Biochemist: The target is an AsnC family transcriptional regulator: MENSLWEVQGDAVPNPIRVDDTDLAILSELSKDGRIPNNVLASKVGVAPSTCLGRVKALHTARVITGYHAAINEKLLGVSVNAMVSILVSPSARDRLLASAKSLQQLPEVKEVFVLGGSPDLLVRVATRSIEDLRTFVATHLGANRAFSSTQTAIIFEHLS

The starting design is a 76-residue minibinder: SGADDPAERALLREIEKLMPGVEPEEVERVWRDSPNNRMFARQYAENRGNPERRGWIVIAAAVVLQREYERRKAAQ

Folding the sequences together gives this model.
């Protein structure tokens, strides 16, 4: 039984965790409702509540479940300006491309960072309360960054799906 | 292959709608050869409970694929 070894050490498993059909059903239900009570989840996937709890804990420990997120309608909060920013990273900074992407990801205005193969190096979705805030964000966090050789901003006026 | 994944197939159909001047078969060819296809497909699949974020992922993928298509066309 491999589970007790990694629980004792407390670290992430070095190899990918194999999941069974029960684990996949649990993941599917949690992706729809991360606040589902454990007894309801267990009933839906056809296992005892204690088994379900142990499975969910193992999925967290193995970092198969990396977190939970609210789906937020930011437009109702006044965050209504969206832009796609294409970024070229300076040739001398390309070995730090992923670090740059992770730093951008920490900024509250940055909603998504796509690390691209090819050009541009990064595509970033930025959301702000106003065009003035967008301009300030780009100047402060992108224009002033010496790792970025160019940026190109496309404001998205409509998002139809 | 990867295009047979239902989430990837759905994403590709949405991208095709955003590239109406490009034949669907050519969009699929550019997608298949794209170094970004697996990343976008994963992002799309991970957000099945968030249609607004899925919409942004489609737009991002279409922006990237349109540029990849134009580079291919310029190289001919």
């Amino acid at each position: 039984m491999e589970n007790s070894l990694w629980e004792v050490q407390g670290d992430a498993v070095p190899n990918p965790i194999r999941v069974d059909d029960t684990d996949l059903a649990i993941l599917s239900e949690l992706s729809k409702d991360g606040r589902i009570p454990n007894n309801v989840l267990a009933s839906k996937v056809g296992v005892a509540p204690s088994t379900c709890l142990g499975r969910v804990k193992a999925l967290h420990t193995a970092r198969v479940i990396t977190g939970y997120h609210a789906a937020i309608n930011e437009k109702l909060l006044g965050v209504s300006v969206n832009a796609m920013v294409s970024i070229l990273v300076s040739p001398s900074a390309r070995d730090r491309l992923l670090a740059s992407a992770k730093s951008l990801q920490q900024l509250p205005e940055v909603k998504e960072v796509f690390v691209l193969g090819g050009s541009p190096d990064l595509l970033v979705r930025v959301a702000t309360r106003s065009i003035e805030d967008l301009r300030t964000f780009v100047a402060t966090h992108l224009g002033a960054n010496r790792a970025f050789s160019s940026t190109q901003t496309a404001i998205i006026f409509e998002h139809l799906s | 292959s990867g295009a047979d994944d239902p989430a990837e197939r759905a994403l590709l159909r949405e991208i095709e709608k955003l590239m109406p001047g490009v034949e669907p078969e050519e969009v699929e060819r550019v997608w298949r050869d794209s170094p970004n296809n697996r990343m976008f497909a994963r992002q799309y699949a991970e957000n099945r409970g968030n249609p607004e974020r899925r919409g942004w992922i489609v737009i991002a993928a279409a922006v990237v694929l349109q540029r990849e298509y134009e580079r291919r066309k310029a190289a001919q």

Where do they meet?

Structural biologist: Binder helices 3 and 4 lie against target strands bearing hydrophobic Met84, Phe114 and Leu116 and charged Glu112 and Arg125, with target loops around Gly117 and His159 completing the site. All the structures and binding effects here come from computation, not measurement. Each variant is made from the incumbent, the best design so far, and compared with it.

Biochemist: I only have budget for improvements. Binder Trp56, in helix 4, rests against target Asn82, Arg125, Ile156 and His159. Does Trp56 to His qualify?

Structural biologist: It doesn't; predicted binding goes down. The variant has no reliable placement on the target, perhaps because the smaller, more polar ring cannot span the surface the indole covers.

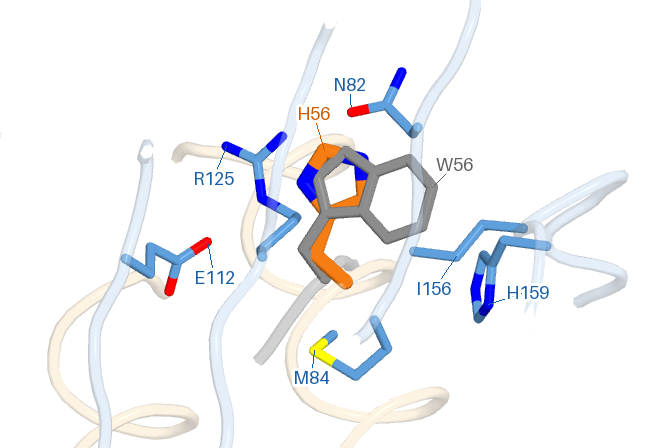
Binder Trp56 to His, with the old side chain gray, the new one orange, and target residues including Asn82, Arg125 and Ile156 blue. Here and below, any dashes link polar atoms that lie close in one sampled model; the discussion ignores those that don't recur across predictions.

Biochemist: Consider Arg53 to Lys, in binder helix 4, where arginine forms a salt bridge with target Glu112. Does it raise, lower or preserve binding?

Structural biologist: It roughly preserves predicted binding, so the incumbent stays. Lysine still touches Glu112 without the salt bridge, while binder Gln43 settles against target Phe114, possibly compensating.

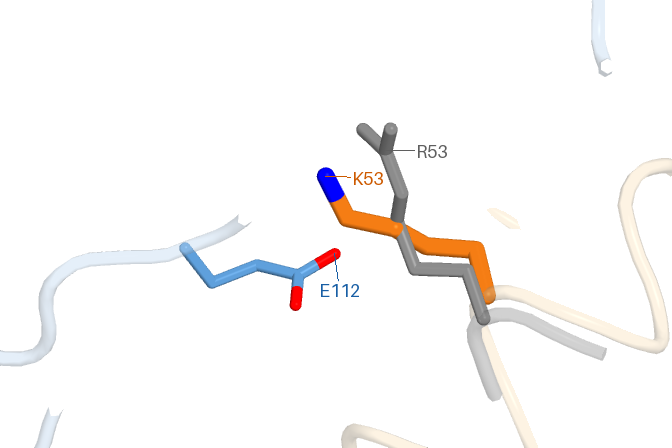
Binder Arg53 to Lys beside target Glu112.

Biochemist: Binder Pro35, in a loop, touches target Gly117; binder Glu68, in helix 4, has no steady partner. With Pro35 to Lys and Glu68 to Ala together, is the complex more or less stable?

Structural biologist: Less stable, by prediction, and its geometry becomes uncertain. Losing proline may loosen the loop, but either substitution could be responsible.

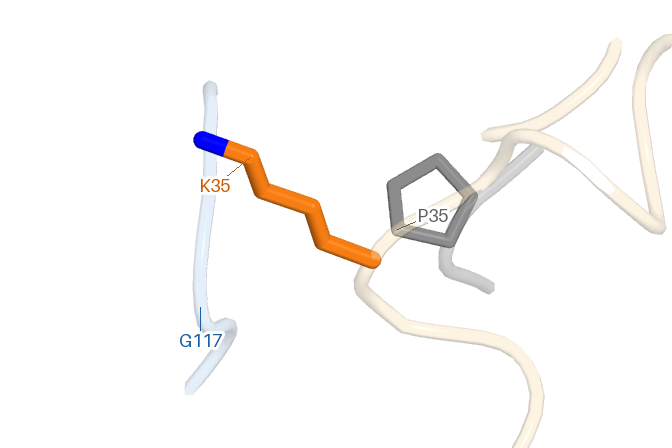
Binder Pro35 to Lys beside target Gly117.

Biochemist: Should Trp56 to Leu go into affinity maturation? It replaces the binder ring lying against target Arg125 and Ile156.

Structural biologist: No; it seems to undermine predicted binding. No convincing arrangement emerges, suggesting that hydrophobicity alone cannot replace a broad aromatic face.

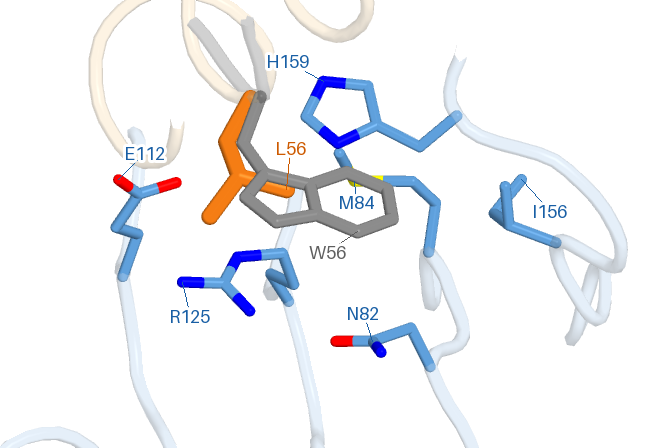
Binder Trp56 to Leu near target Arg125, Ile156 and His159.

Biochemist: Is binding impaired by Glu68 to Gln alone, given that this binder glutamate makes no lasting target contact?

Structural biologist: Yes, it is predicted to be impaired, with no dependable docking. Glutamine keeps the size but drops the charge, so charge may matter, although the contacts don't explain how.

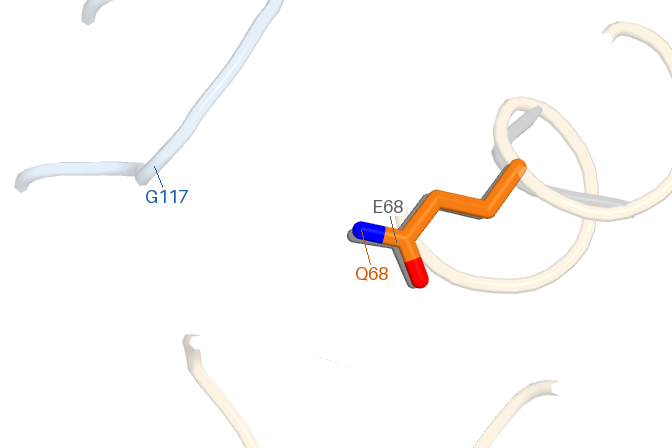
Binder Glu68 to Gln with target Gly117.

Biochemist: What would you expect from Trp56 to Glu, where the binder's indole meets target Arg125 and its neighbours?

Structural biologist: Expect weaker binding, likely. The binder finds no clear position. An acid might pair with Arg125, but that probably cannot repay the lost packing.

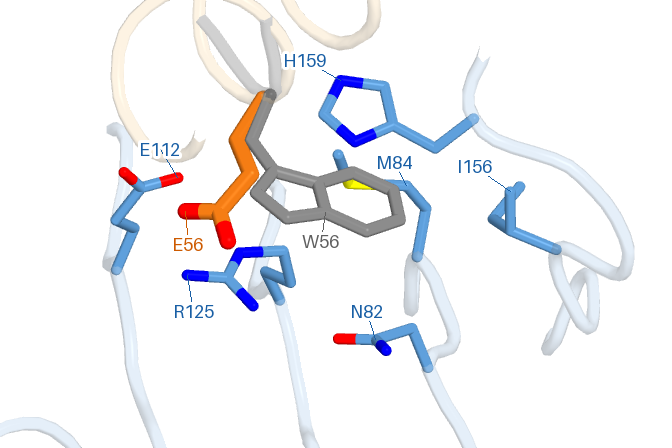
Binder Trp56 to Glu near target Glu112, Arg125 and Ile156.

Biochemist: Binder Glu52, in helix 4, only grazes target Ile72 and Asn73. Does Glu52 to Leu earn a place in my budget?

Structural biologist: It doesn't; computed binding falls, and the complex is poorly defined. A greasy side chain may find little to bury against at this edge.

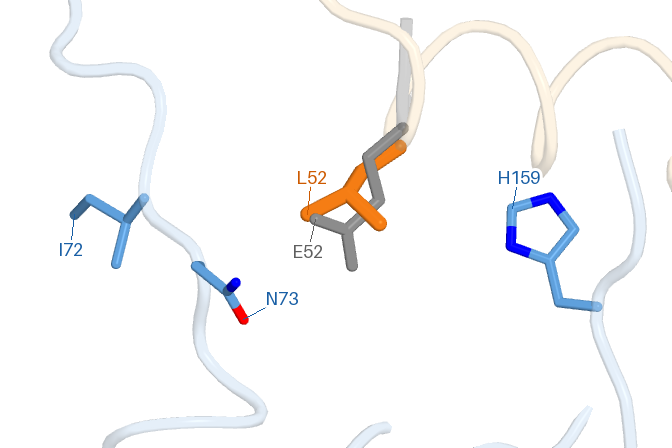
Binder Glu52 to Leu near target Ile72, Asn73 and His159.

Biochemist: Take Glu52 to Thr, at the same lightly touching binder position. Does that raise, lower or preserve binding?

Structural biologist: It lowers predicted binding, again without a settled placement. A small polar residue also falls short, so glutamate's charge or helix preference may be what counts.

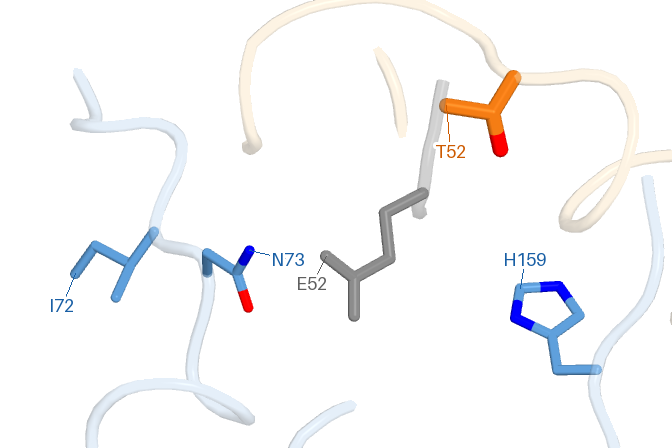
Binder Glu52 to Thr near target Ile72, Asn73 and His159.

Biochemist: Glu68 to Arg reverses the charge at the binder position lacking a steady partner. Would the complex be more or less stable?

Structural biologist: Less stable in the prediction, with no trustworthy structure. That fits a role for the negative charge, perhaps within the binder itself.

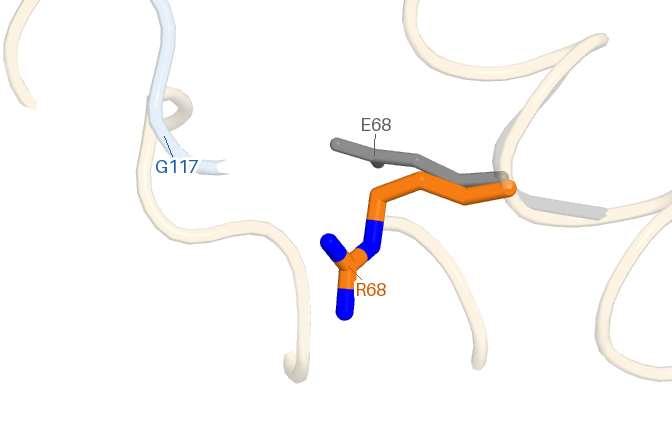
Binder Glu68 to Arg with target Gly117.

Biochemist: Should Ala60 to Gly with Glu68 to His go into maturation? In binder helix 4, Ala60 sits against target Phe114, while Glu68 has no regular contact.

Structural biologist: No; the pair is predicted to undermine binding and leaves the docking unresolved. Glycine removes a packing methyl and may weaken the helix, but other substitutions at 68 hurt alone, so I cannot apportion blame.

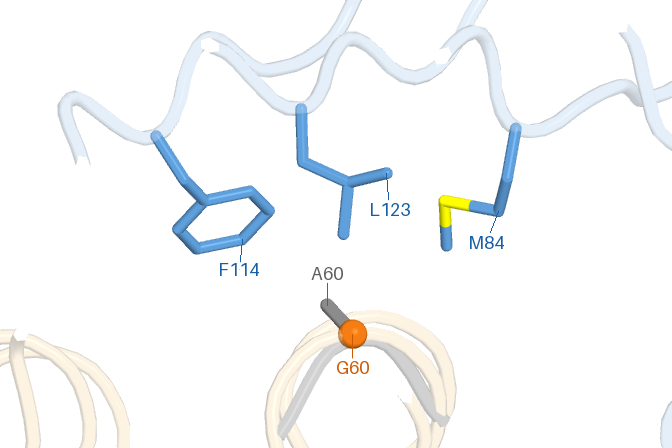
Binder Ala60 to Gly near target Met84, Phe114 and Leu123.

Biochemist: Binder Gln43, in helix 3, just brushes target Phe114. Is binding impaired by Gln43 to Val?

Structural biologist: Not at all; predicted binding is greatly enhanced, and this becomes the incumbent. Valine packs against target Trp6. Binder Met39 gains target Trp6 and Val8, and binder Arg42 forms a salt bridge with target Asp11, though binder Arg53 loses its packing against target Glu112. A compact nonpolar side chain probably lets helix 3 engage the target's N-terminal segment.

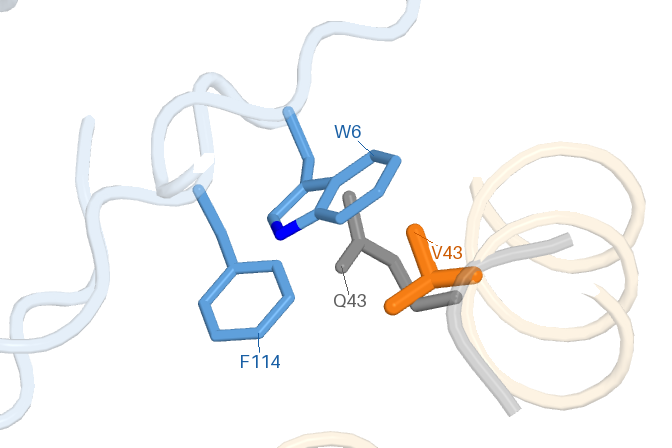
Binder Gln43 to Val with target Trp6 and Phe114.

Biochemist: Binder Phe40, also in helix 3, contacts target Phe114 and Leu116. What would you expect from Phe40 to Trp?

Structural biologist: Expect much weaker binding. No credible bound arrangement remains, probably because the larger ring crowds an already snug hydrophobic contact.

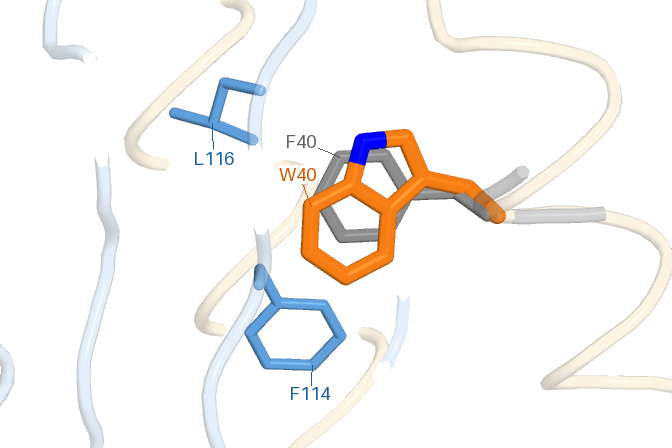
Binder Phe40 to Trp with target Phe114 and Leu116.

Biochemist: Binder Val43 lies against target Trp6, and binder loop residue Asn50 skims target Glu2 and Ala71. Does Val43 to Ser with Asn50 to Leu qualify for my budget?

Structural biologist: It doesn't; computed binding drops steeply, and the placement is uncertain. Serine plausibly gives up the nonpolar contact with Trp6, though the leucine may contribute too.

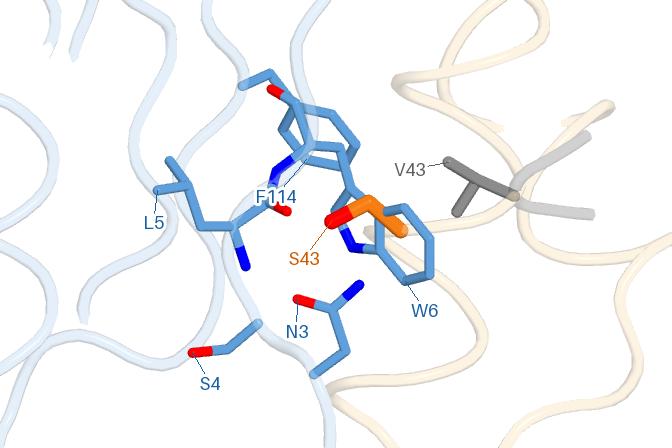
Binder Val43 to Ser near target Ser4, Trp6 and Phe114.

Biochemist: Consider Arg53 to Lys on this incumbent. The binder arginine now forms salt bridges with target Glu2 and Glu112 and hydrogen-bonds to the backbone of target Asn3. Is binding raised, lowered or preserved?

Structural biologist: About preserved, as modelled, so arginine stays. Lysine keeps the Glu112 bridge, hydrogen-bonds to target Ser4 and touches target Trp6. Binder Ile57 also reaches Trp6, and the backbone of binder Trp56 hydrogen-bonds to target His159. These gains seem to balance the lost Glu2 and Asn3 contacts.

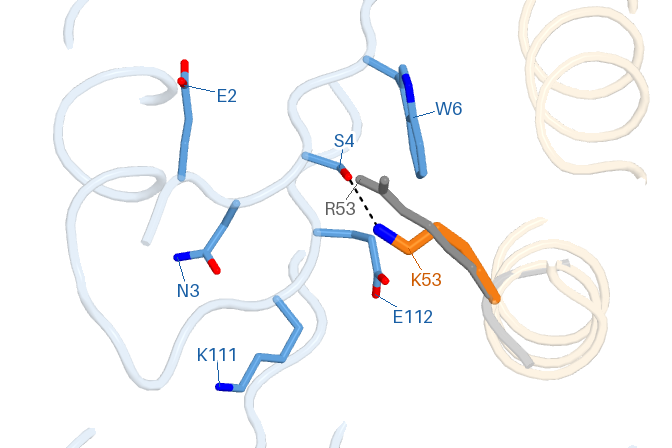
Binder Arg53 to Lys near target Glu2, Ser4, Trp6 and Glu112.

Biochemist: Binder Ile59, in helix 4, nestles against target Met84, Ile156 and His159. Would Ile59 to Gln make the complex more or less stable?

Structural biologist: More stable, by prediction, making this the incumbent. Glutamine retains the His159 contact and hydrogen-bonds to the backbone of target Glu158. Beside available backbone, a polar tip may be worth more than the packing it replaces.

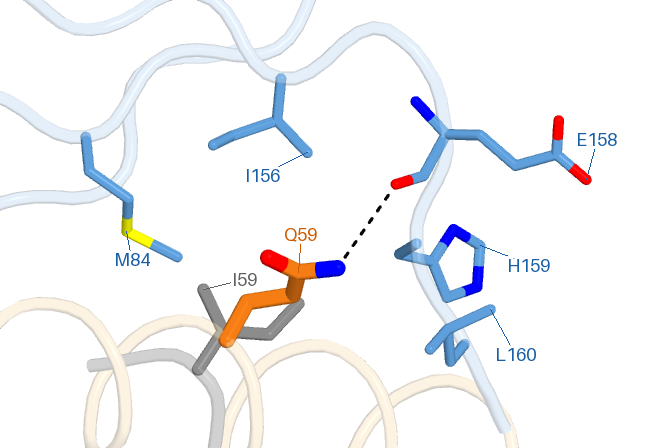
Binder Ile59 to Gln near target Met84, Glu158 and His159.

Biochemist: Binder Arg67, further along helix 4, hydrogen-bonds to target Ser86 and Gln152. Should Arg67 to Glu go into maturation?

Structural biologist: No; it seems to undermine predicted binding severely, leaving no well-defined complex. Shorter, negatively charged glutamate probably loses those bonds without offering useful packing in return.

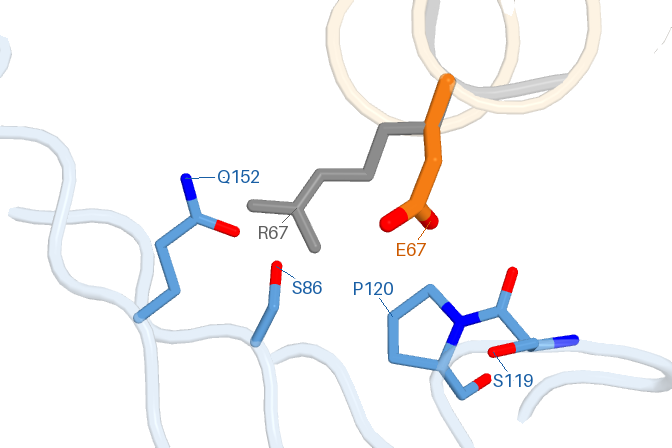
Binder Arg67 to Glu near target Ser86, Pro120 and Gln152.

Biochemist: Binder Glu52 now lightly touches target Ile72, Asn73 and His159. Does Glu52 to Ala impair binding?

Structural biologist: Yes, the predicted impairment is large. The binder shifts, and alanine only grazes target His159 and Ser161. Since alanine favors helices, lost charge better fits all three replacements here, but such faint contacts don't explain the size of the effect.

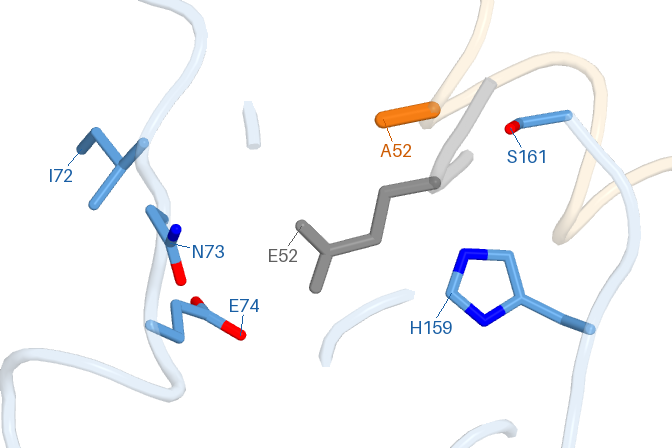
Binder Glu52 to Ala near target Ile72, Asn73, His159 and Ser161.

Biochemist: What would you expect from Pro51 to Leu with Arg67 to Pro? In binder helix 4, Pro51 brushes target Ser161, while Arg67 bonds to target Ser86 and Gln152.

Structural biologist: Expect far weaker binding. The variant cannot be placed with confidence. Proline at 67 likely disrupts the helix as well as removing those bonds, although its effect isn't isolated.

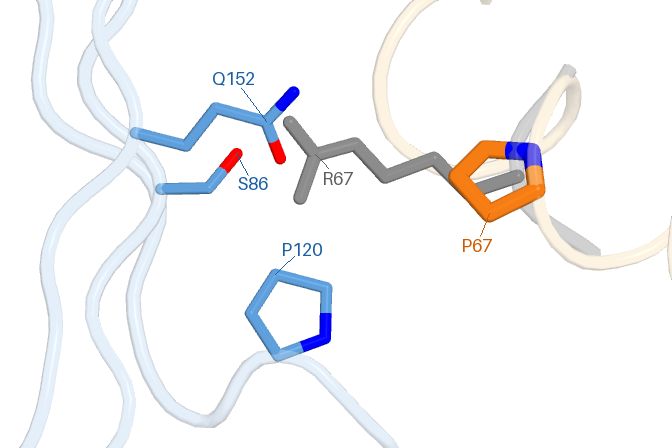
Binder Arg67 to Pro near target Ser86, Pro120 and Gln152.

Biochemist: Binder Arg53 currently pairs with target Glu112, and binder Arg67 still bonds to target Ser86 and Gln152. Does Arg53 to Lys with Arg67 to Met qualify for my budget?

Structural biologist: It qualifies; predicted binding goes up, and both substitutions join the incumbent. Methionine packs against target Pro120. Lysine keeps the Glu112 bridge and, along with binder Ile57, contacts target Trp6, though it sits near the like charge of target Arg125. Lysine alone is about neutral in earlier backgrounds, which hints that methionine's nonpolar contact helps, but the gain belongs to the pair.

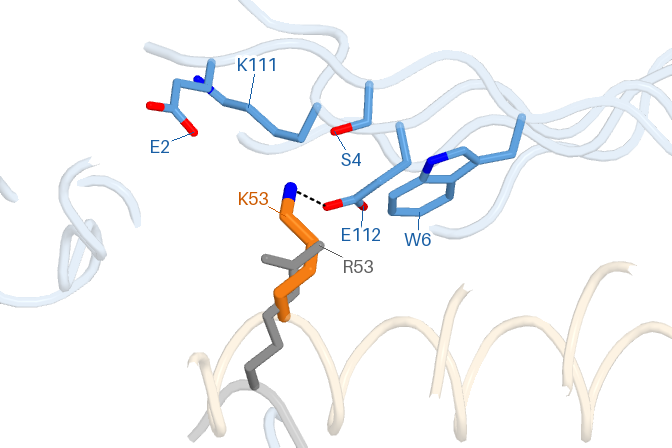
Binder Arg53 to Lys near target Trp6, Lys111 and Glu112.

Biochemist: Which design is best overall?

Structural biologist: That incumbent, carrying Gln43 to Val, Arg53 to Lys, Ile59 to Gln and Arg67 to Met: SGADDPAERALLREIEKLMPGVEPEEVERVWRDSPNNRMFARVYAENRGNPEKRGWIVQAAAVVLQMEYERRKAAQ

It is predicted to bind far better than the start, with a confidently modelled interface.

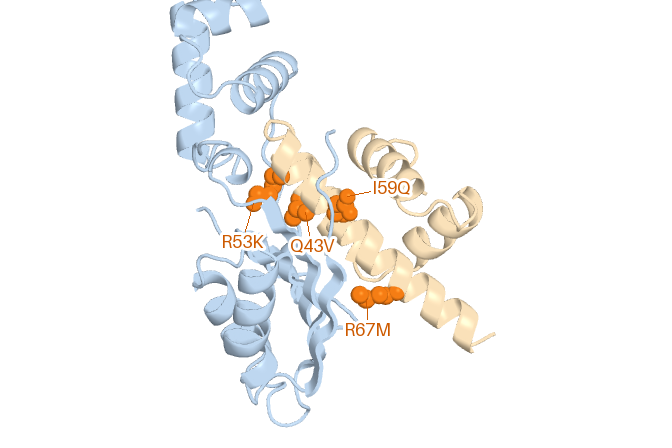
The final complex, with the target pale blue, the binder pale orange and side chains that differ from the start as orange spheres.

Biochemist: So what does this target want from a binder?

Structural biologist: The predictions favor a closely fitted hydrophobic core. Binder Met39, Phe40 and Ala60 cover target Phe114, while binder Val63 and Val64 cover target Met84, Leu123 and Leu116. Compact, nonpolar Val43, the largest single gain, extends the binder's core to target Trp6. Binder position 56 wants tryptophan's broad ring against target Asn82, Arg125 and Ile156.

Around that core, binder Asn36 and Arg71 hydrogen-bond to the target backbone at Gly117 and Ser119. On the binder, either arginine or lysine suits position 53, facing target Glu112, and methionine at 67 does well alongside the lysine. Glutamine is favored at 59, although its hydrogen bond is not among the final design's main contacts.

The predictions argue against enlarging binder Phe40, replacing Trp56 with something smaller or putting an acid at 67. Glycine or proline within helix 4 is suspect, though seen only in paired substitutions. They also favor keeping binder Glu52 and Glu68, where every variant that replaces either fares worse despite how little they touch the target.